# Antibody variants against a carrier domain-containing protein

The target is a carrier domain-containing protein from Actinomycetes (residues unprefixed): MGTTTDPRSRIAALVSEATGGEVSAVDVLGGGSLMALGVDSLGLLRLVDALELEYGVEVELTAPGQRLDTVDDLVAIVARG

Starting antibody Fv (heavy chain H: and light chain L:, each numbered sequentially): VH: QVQLQESGPGLVKPSETLSLTCTVSGFSVSRWVLHWVRQAPGKGLEWLGVIDPLEDTNYNTPFTSRLTISVDTSKNQFSLKLSSVTAADTAVYYCARKVFSAFEHWGQGTLVTVSS VL: EIVLTQSPDFQSVTPKEKVTITCRASQSVGKLLHWYQQKPDQSPKLLIKHISQSVSGIPSRFSGSGSGTDFTLTINSLEAEDAATYYCQQSNYFSSTFGQGTKLEIK

The predicted pose of the binder on its target:
Amino acid sequence: MGTTTDPRSRIAALVSEATGGEVSAVDVLGGGSLMALGVDSLGLLRLVDALELEYGVEVELTAPGQRLDTVDDLVAIVARG
Amino acid sequence: QVQLQESGPGLVKPSETLSLTCTVSGFSVSRWVLHWVRQAPGKGLEWLGVIDPLEDTNYNTPFTSRLTISVDTSKNQFSLKLSSVTAADTAVYYCARKVFSAFEHWGQGTLVTVSS
Amino acid sequence: EIVLTQSPDFQSVTPKEKVTITCRASQSVGKLLHWYQQKPDQSPKLLIKHISQSVSGIPSRFSGSGSGTDFTLTINSLEAEDAATYYCQQSNYFSSTFGQGTKLEIK
């Protein structure tokens, strides 16, 4: 039974969109490394912009201690803001 | 190149089900958030509903009991079914692809007339 | 439910003039506010996204501004081809609302 407001699924779709659809949301939901799935530096920058627009959070790629490696890292960022 | 095109019967009888298909190219229906929008003659745009890559859907409140949006990944299509139609459902129906939050790509639209 | 109210419903305009169209949201929509142009018998075309972000292929005379609940589309030197109906839109991941539209005609 799926939920239409599941933040993990919404964030996985944003990751996919940031790559132009080259990385699938289903693969992202598997929880592996985004970089290993094929998210490059341009995709990551687009993803950060999308998260800030959608959730109103502030994400810095170079911030010490901030993890942007898995979809669950992104969920944690959205939950803190 | 991203393209969307609506197809289906142009005439539907009252009380029957309106059924439309959006055929896409340049992307996979399974990887994007996709919408249906309609426009009654001389009226504004009305959002109908959405389907996401996990096949989760959300429908505009007036349509929750009548509307079904679905995907067929093998044909690279997504569909709209609207049951129990009346003359008020006469409109041009558009499919659209959302990119982040904006509807960046639209089909050309197809007119559906509900008439006896 | 978010309601978007545009003003005016209709405006008769002169080429080369500056034209503004407003959109008021019933509650804050953040930056998730977009503008579309629709000419007769055509599908809508995205003009401005996220309040003020330009869209490739759209003339620079179109710009957007605003925040919170009040937003404006500006055409800085109207061309005859800009005669059309304009819509604002709020859209998040899983829902959307359009304003009622503003029709511009050339005098």

All structures and outcomes here are computed predictions rather than measurements, and real binding may differ.

## 1. Mutant H:L54V

Is this binder improved by H:L54V? It appears not; predicted binding worsens, and the starting design remains the current lead. In CDR-H2, H:L54 rests against the target's helical residues S9 and L29. With valine, the binder cannot be placed reliably, perhaps because the shorter side chain falls short of L29.

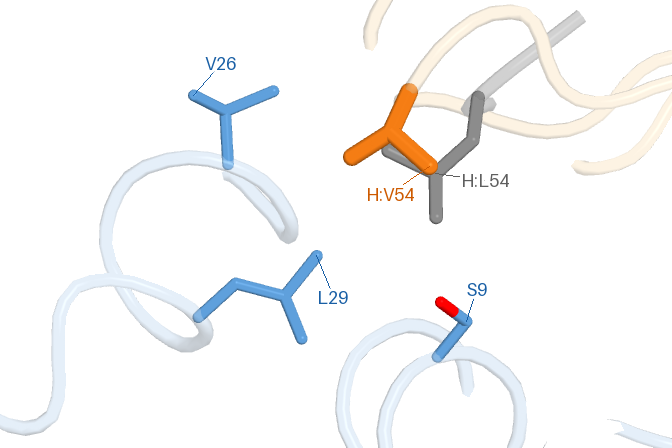
H:L54V near S9, V26 and L29, with the old side chain gray, the new one orange and target residues blue. Only one of the repeated predictions is pictured each time, with dashes for its possible hydrogen bonds; the text follows the consensus of the predictions, so the two can differ.

## 2. Mutant L:F94D

Is the L:F94D variant predicted to be the better binder? Yes, and it becomes the current lead. In CDR-L3, L:F94 leans on T4 in the target's N-terminal loop, whereas aspartate hydrogen-bonds to the backbone of T5. A small polar group may suit this loop better than a ring, even though H:P53 loses its contact with A13.

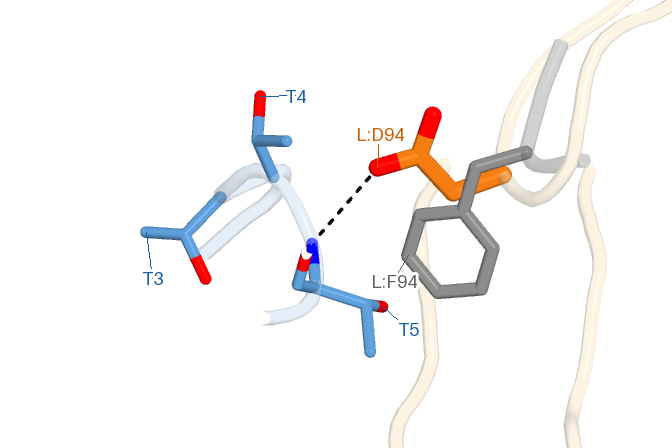
L:F94D beside target residues T3, T4 and T5.

## 3. Mutant H:V33T, H:L54V, L:Y93I

Do H:V33T, H:L54V and L:Y93I together give a stronger binder, a weaker binder or no change? A far weaker one is predicted, so none is kept. In the current lead, H:V33 in CDR-H1 grazes E17, H:L54 meets L29, and L:Y93 in CDR-L3 lies against T5, R10 and A13. The mutant has no dependable placement. H:L54V is already unfavorable alone, but each edit's share of this loss is unclear.

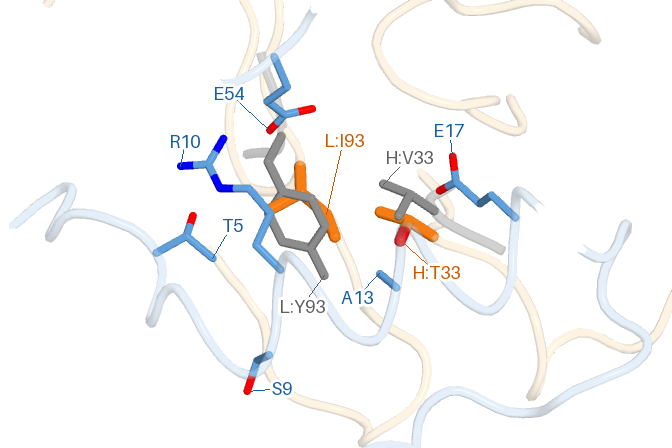
L:Y93I and H:V33T with target residues including T5, R10, A13 and E17.

## 4. Mutant H:L54I, H:K98L, L:D94F

Does combining H:L54I, H:K98L and L:D94F weaken the interaction? No, the modelled interaction tightens, and all three enter the current lead. H:I54 keeps the contact with L29. In CDR-H3, H:K98 only brushes E17, and leucine brushes R10 and E17. L:F94 trades the backbone hydrogen bond for packing against T5, while A13 gains H:P53 as a partner and loses L:Y93. Removing a lysine that forms no salt bridge to the target may help, but this mutant cannot single out any edit.

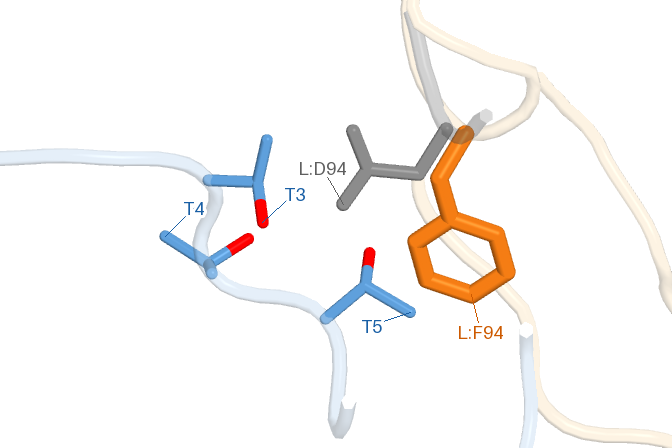
L:D94F beside target residues T3, T4 and T5.

## 5. Mutant H:S101T

Is there any binding benefit from H:S101T? None; it is a large predicted liability and is dropped. H:S101 in CDR-H3 only skims R10, yet with threonine the complex becomes uncertain. So slight a contact does not explain the loss, though the added methyl group might disturb the loop next to H:F100.

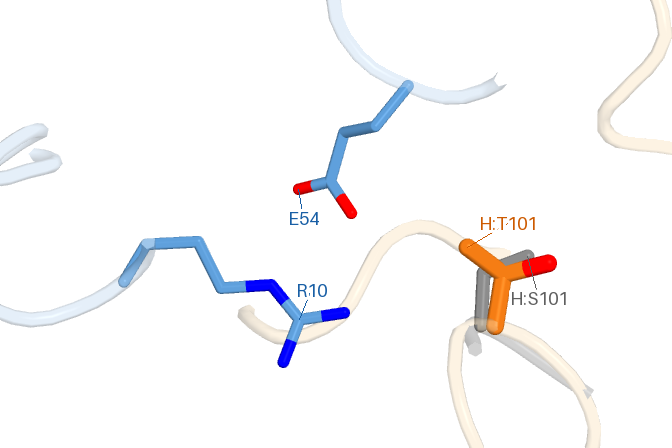
H:S101T near target residues R10 and E54.

## 6. Mutant H:F100Y

Judge the H:F100Y variant: does binding drop? Yes, predicted binding drops sharply, so phenylalanine stays. H:F100 in CDR-H3 nestles among the helical residues L14, E17, A18 and A50, and its backbone hydrogen-bonds to E17. The tyrosine mutant finds no convincing fit. This largely nonpolar pocket probably offers neither room nor a partner for the extra hydroxyl.

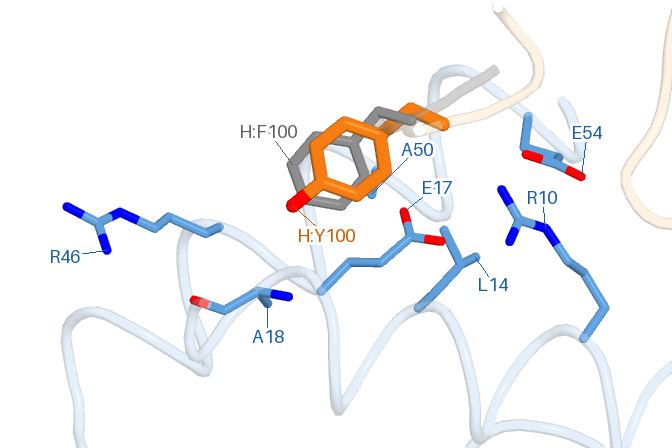
H:F100Y among target residues including L14, E17, A18 and A50.

## 7. Mutant H:R31S, H:P53W, L:L32D

Is this binder improved by H:R31S, H:P53W and L:L32D? It appears not; computed binding worsens greatly, and the current lead stands. H:R31 in CDR-H1 hydrogen-bonds to the backbones of G21 and E22, bonds to S16 through its own backbone, and touches S24. H:P53 in CDR-H2 sits against A13 and A25, while L:L32 in CDR-L1 grazes L53 and E54.

No reliable complex emerges for the mutant. Lost arginine hydrogen bonds, a bulky tryptophan or a negative charge near E54 could each contribute.

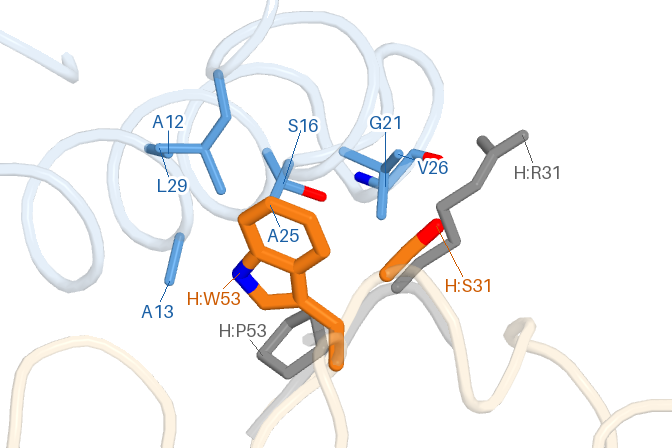
H:R31S and H:P53W, laid onto the earlier design's pose, near target residues including A13, S16, G21 and A25.

## 8. Mutant L:Y93I

Is the L:Y93I variant predicted to be the better binder? No, it is predicted to be far worse and is set aside. L:Y93 lies against T5 and R10, and isoleucine alone is enough to leave the binder's position unresolved. A flat aromatic ring likely supports the arginine in a way that a short, branched side chain cannot.

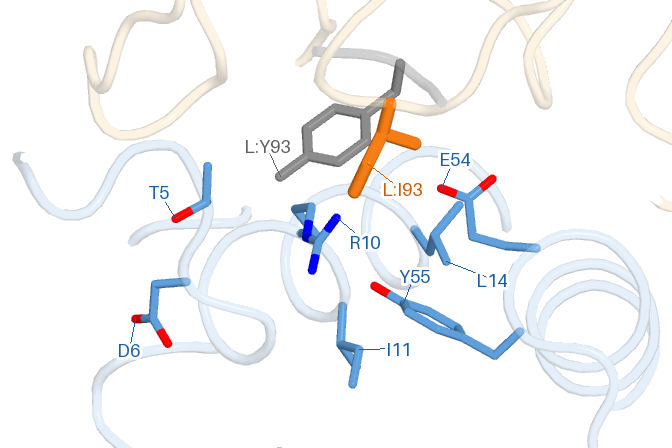
L:Y93I with target residues including T5, R10, L14 and E54.

## 9. Mutant L:F94D

Where does L:F94D now belong: stronger binder, weaker binder or no change? Stronger binder, by prediction, and the edit joins the current lead. L:F94 rests on T5, while aspartate makes only glancing contact with T4 and T5. The hydrogen bond of mutant 2 is absent, so the contacts do not explain the gain. Aspartate may simply be more comfortable at a partly exposed edge.

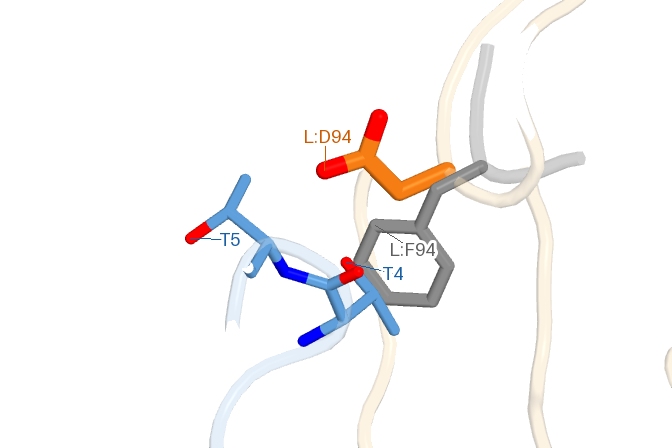
L:F94D beside target residues T4 and T5.

## 10. Mutant H:L98A

Does H:L98A weaken the interaction? No, it is expected to tighten, and alanine is carried forward. Leucine brushes R10 and E17, and alanine brushes only E17. The new contacts appear elsewhere, as H:R31 settles against G21 and L:L32 against L53. This suggests that less bulk at H:98 lets the surrounding loops sit more snugly on the target.

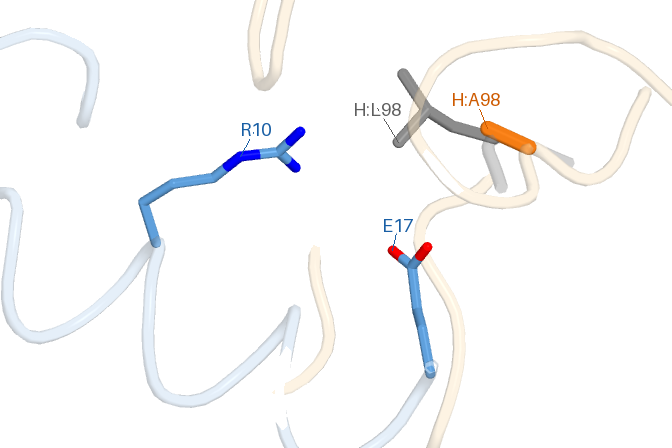
H:L98A near target residues R10 and E17.

## 11. Mutant L:D94F

Is there any binding benefit from L:D94F in this setting? None; it is a predicted liability, so aspartate stays. L:D94 lightly touches G2, T3 and T4. Phenylalanine makes firmer contact with T5, but H:P53 loses A25 and H:I54 loses L29. Accommodating the ring may shift the binder at the expense of CDR-H2.

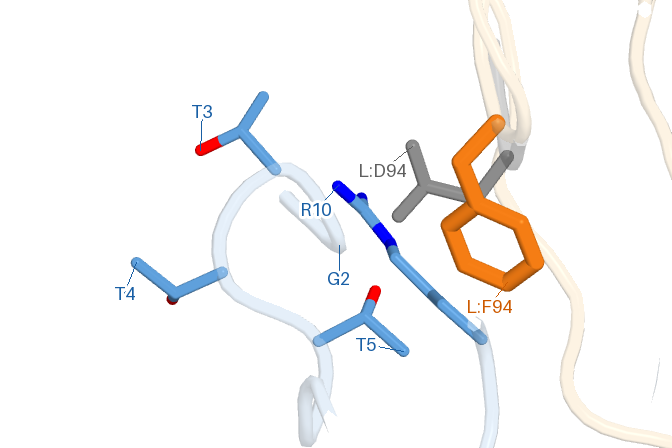
L:D94F with target residues G2, T3, T4, T5 and R10.

## 12. Mutant H:D52W

Judge the H:D52W variant: does binding drop? Yes, modelled binding falls steeply, and the edit is discarded. H:D52 in CDR-H2 has no consistent target contact, so no lost interaction accounts for the mutant's uncertain placement. Tryptophan may crowd the interface or distort the loop carrying H:P53 and H:I54.

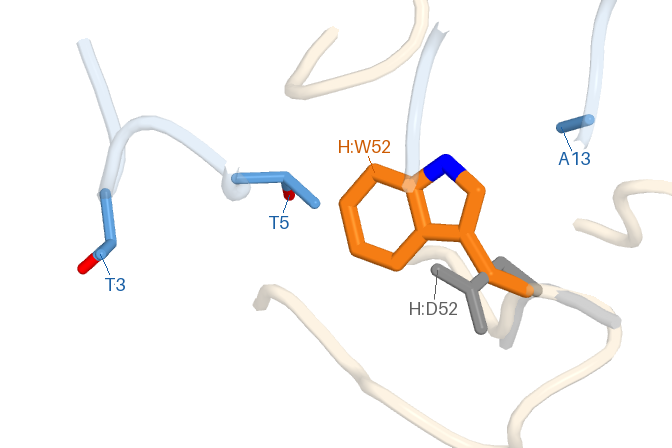
H:D52W near target residues T3, T5 and A13.

## 13. Mutant H:F100G

Is this binder improved by H:F100G? It appears not; predicted binding is much poorer, and the current lead is unchanged. Glycine removes the ring that fills the pocket formed by L14, E17, A18 and A50. The binder adopts a different pose, with H:G100 merely skimming L45, V48, D49 and E52. Together with the tyrosine result, this points to phenylalanine as a closely fitted anchor.

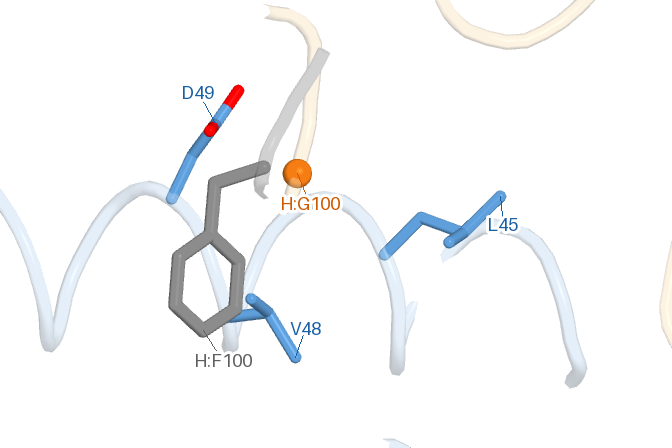
H:F100G, with the old binder laid onto the new pose, near target residues L45, V48 and D49.

## 14. Mutant L:H50I

Is the L:H50I variant predicted to be the better binder? No, it is predicted to be far worse, so histidine remains. L:H50 in CDR-L2 presses against L53. Isoleucine might seem a natural partner for leucine, yet it yields no trustworthy arrangement. Histidine's flat shape or polarity may matter more here than added hydrophobicity.

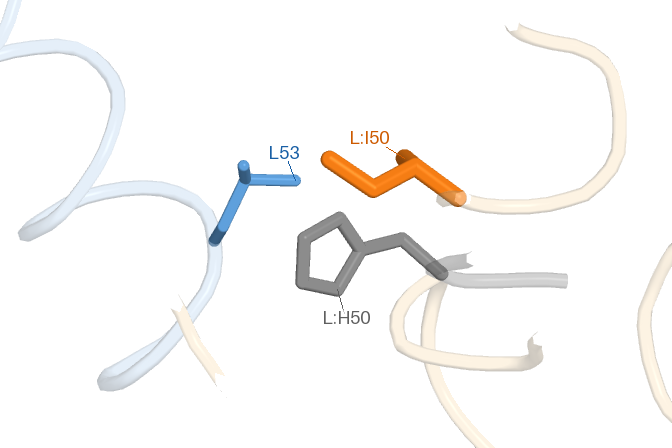
L:H50I beside target residue L53.

## 15. Mutant L:L32Y, L:H50E, L:Y93Q

Which bin fits L:L32Y, L:H50E and L:Y93Q together: stronger, weaker or unchanged? Weaker, by a wide computed margin, and none is retained. In the current lead, L:L32 contacts L53 and E54, L:H50 contacts L53, and L:Y93 contacts R10. The mutant cannot be positioned with confidence. Tyrosine may crowd L53, glutamate brings charge to that nonpolar residue, and glutamine removes the ring beside R10, but these effects cannot be separated.

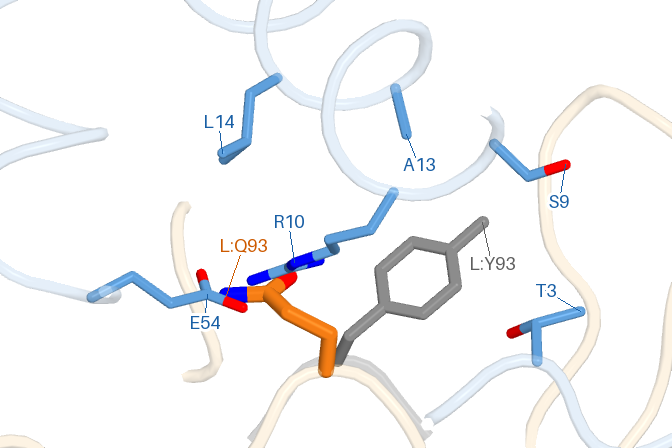
L:Y93Q, laid onto the earlier design's pose, near target residues including R10, A13 and E54.

## 16. Mutant H:P53N, H:I54L, L:L32I

Do H:P53N, H:I54L and L:L32I weaken the interaction? Yes, the predicted weakening is large, and the current lead holds. H:N53 keeps proline's contact with A13 and hydrogen-bonds to that residue's backbone, but loses A25. H:L54 reaches S9, A25 and V26 as well as L29, while L:I32 keeps L53 and loses E54. With gains offsetting losses, the contacts do not explain so large a drop. Giving up proline's rigidity is one possible cost.

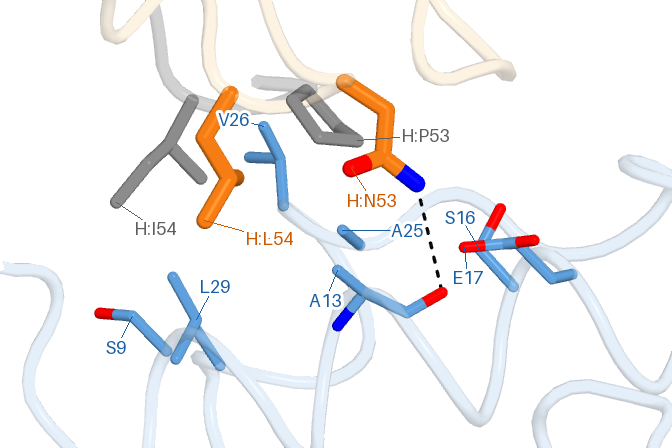
H:I54L and H:P53N with target residues including S9, A13, A25, V26 and L29.

## 17. Mutant H:A98L, H:V99T, L:D94F

Is there any binding benefit from H:A98L, H:V99T and L:D94F? None; together they are a major predicted liability and are not adopted. In CDR-H3, H:98 and H:99 graze E17 before and after, with leucine also brushing R10. L:F94 lies against T3 and T4, which aspartate touches only lightly. The packing of H:R31 against G21 and of L:L32 against L53 disappears, mirroring mutant 10. Two of these edits undo individually favorable changes, so the effect of H:V99T itself is unknown.

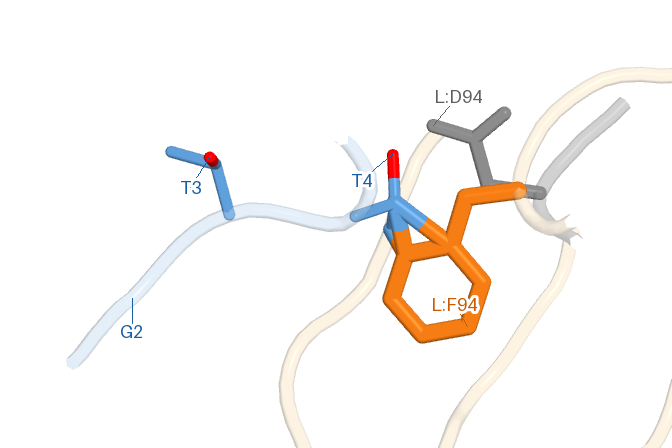
L:D94F beside target residues G2, T3 and T4.

## The best design and what the target favors

Mutant 10 ranks best overall and is predicted to bind far better than the start. It carries H:L54I, H:K98A and L:F94D.

Its sequence is: VH: QVQLQESGPGLVKPSETLSLTCTVSGFSVSRWVLHWVRQAPGKGLEWLGVIDPIEDTNYNTPFTSRLTISVDTSKNQFSLKLSSVTAADTAVYYCARAVFSAFEHWGQGTLVTVSS VL: EIVLTQSPDFQSVTPKEKVTITCRASQSVGKLLHWYQQKPDQSPKLLIKHISQSVSGIPSRFSGSGSGTDFTLTINSLEAEDAATYYCQQSNYDSSTFGQGTKLEIK

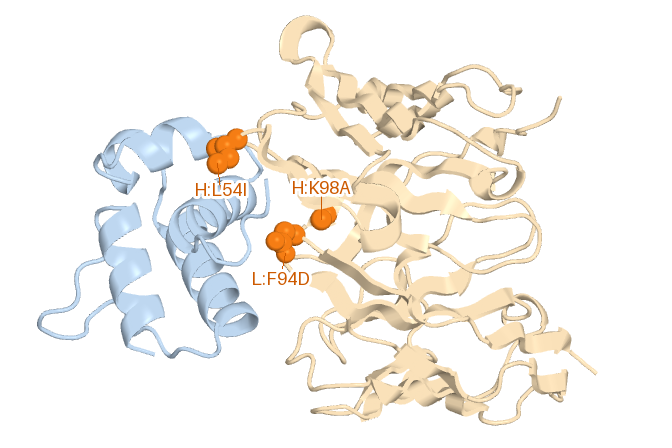
The whole final complex, with the target pale blue, the binder pale orange and side chains that differ from the start as orange spheres.

The predictions favor an interface anchored by phenylalanine at H:100, its ring among L14, A18 and A50 and its backbone bonded to E17. Nearby, H:R31 supplies hydrogen bonds to the backbone of G21 and E22, and the broad ring of H:W32 covers E17, G20 and G21. CDR-H2 offers nonpolar surfaces, with proline at H:53 against A13 and A25 and an aliphatic residue larger than valine at H:54 against L29. H:N58 adds a contact with G2.

On the light chain, the predictions favor tyrosine at L:93 against R10, with L:K31, L:L32 and the ring of L:H50 gathered around L53. Two positions do better with smaller side chains that make little contact: aspartate over phenylalanine at L:94, and alanine over leucine at H:98.

The changes to avoid, by these predictions, are adding a hydroxyl to H:F100 or removing its ring, replacing L:Y93 or L:H50 with isoleucine, and adding bulk at H:D52 or H:S101, where scant contact with the target does not mean there is room to spare.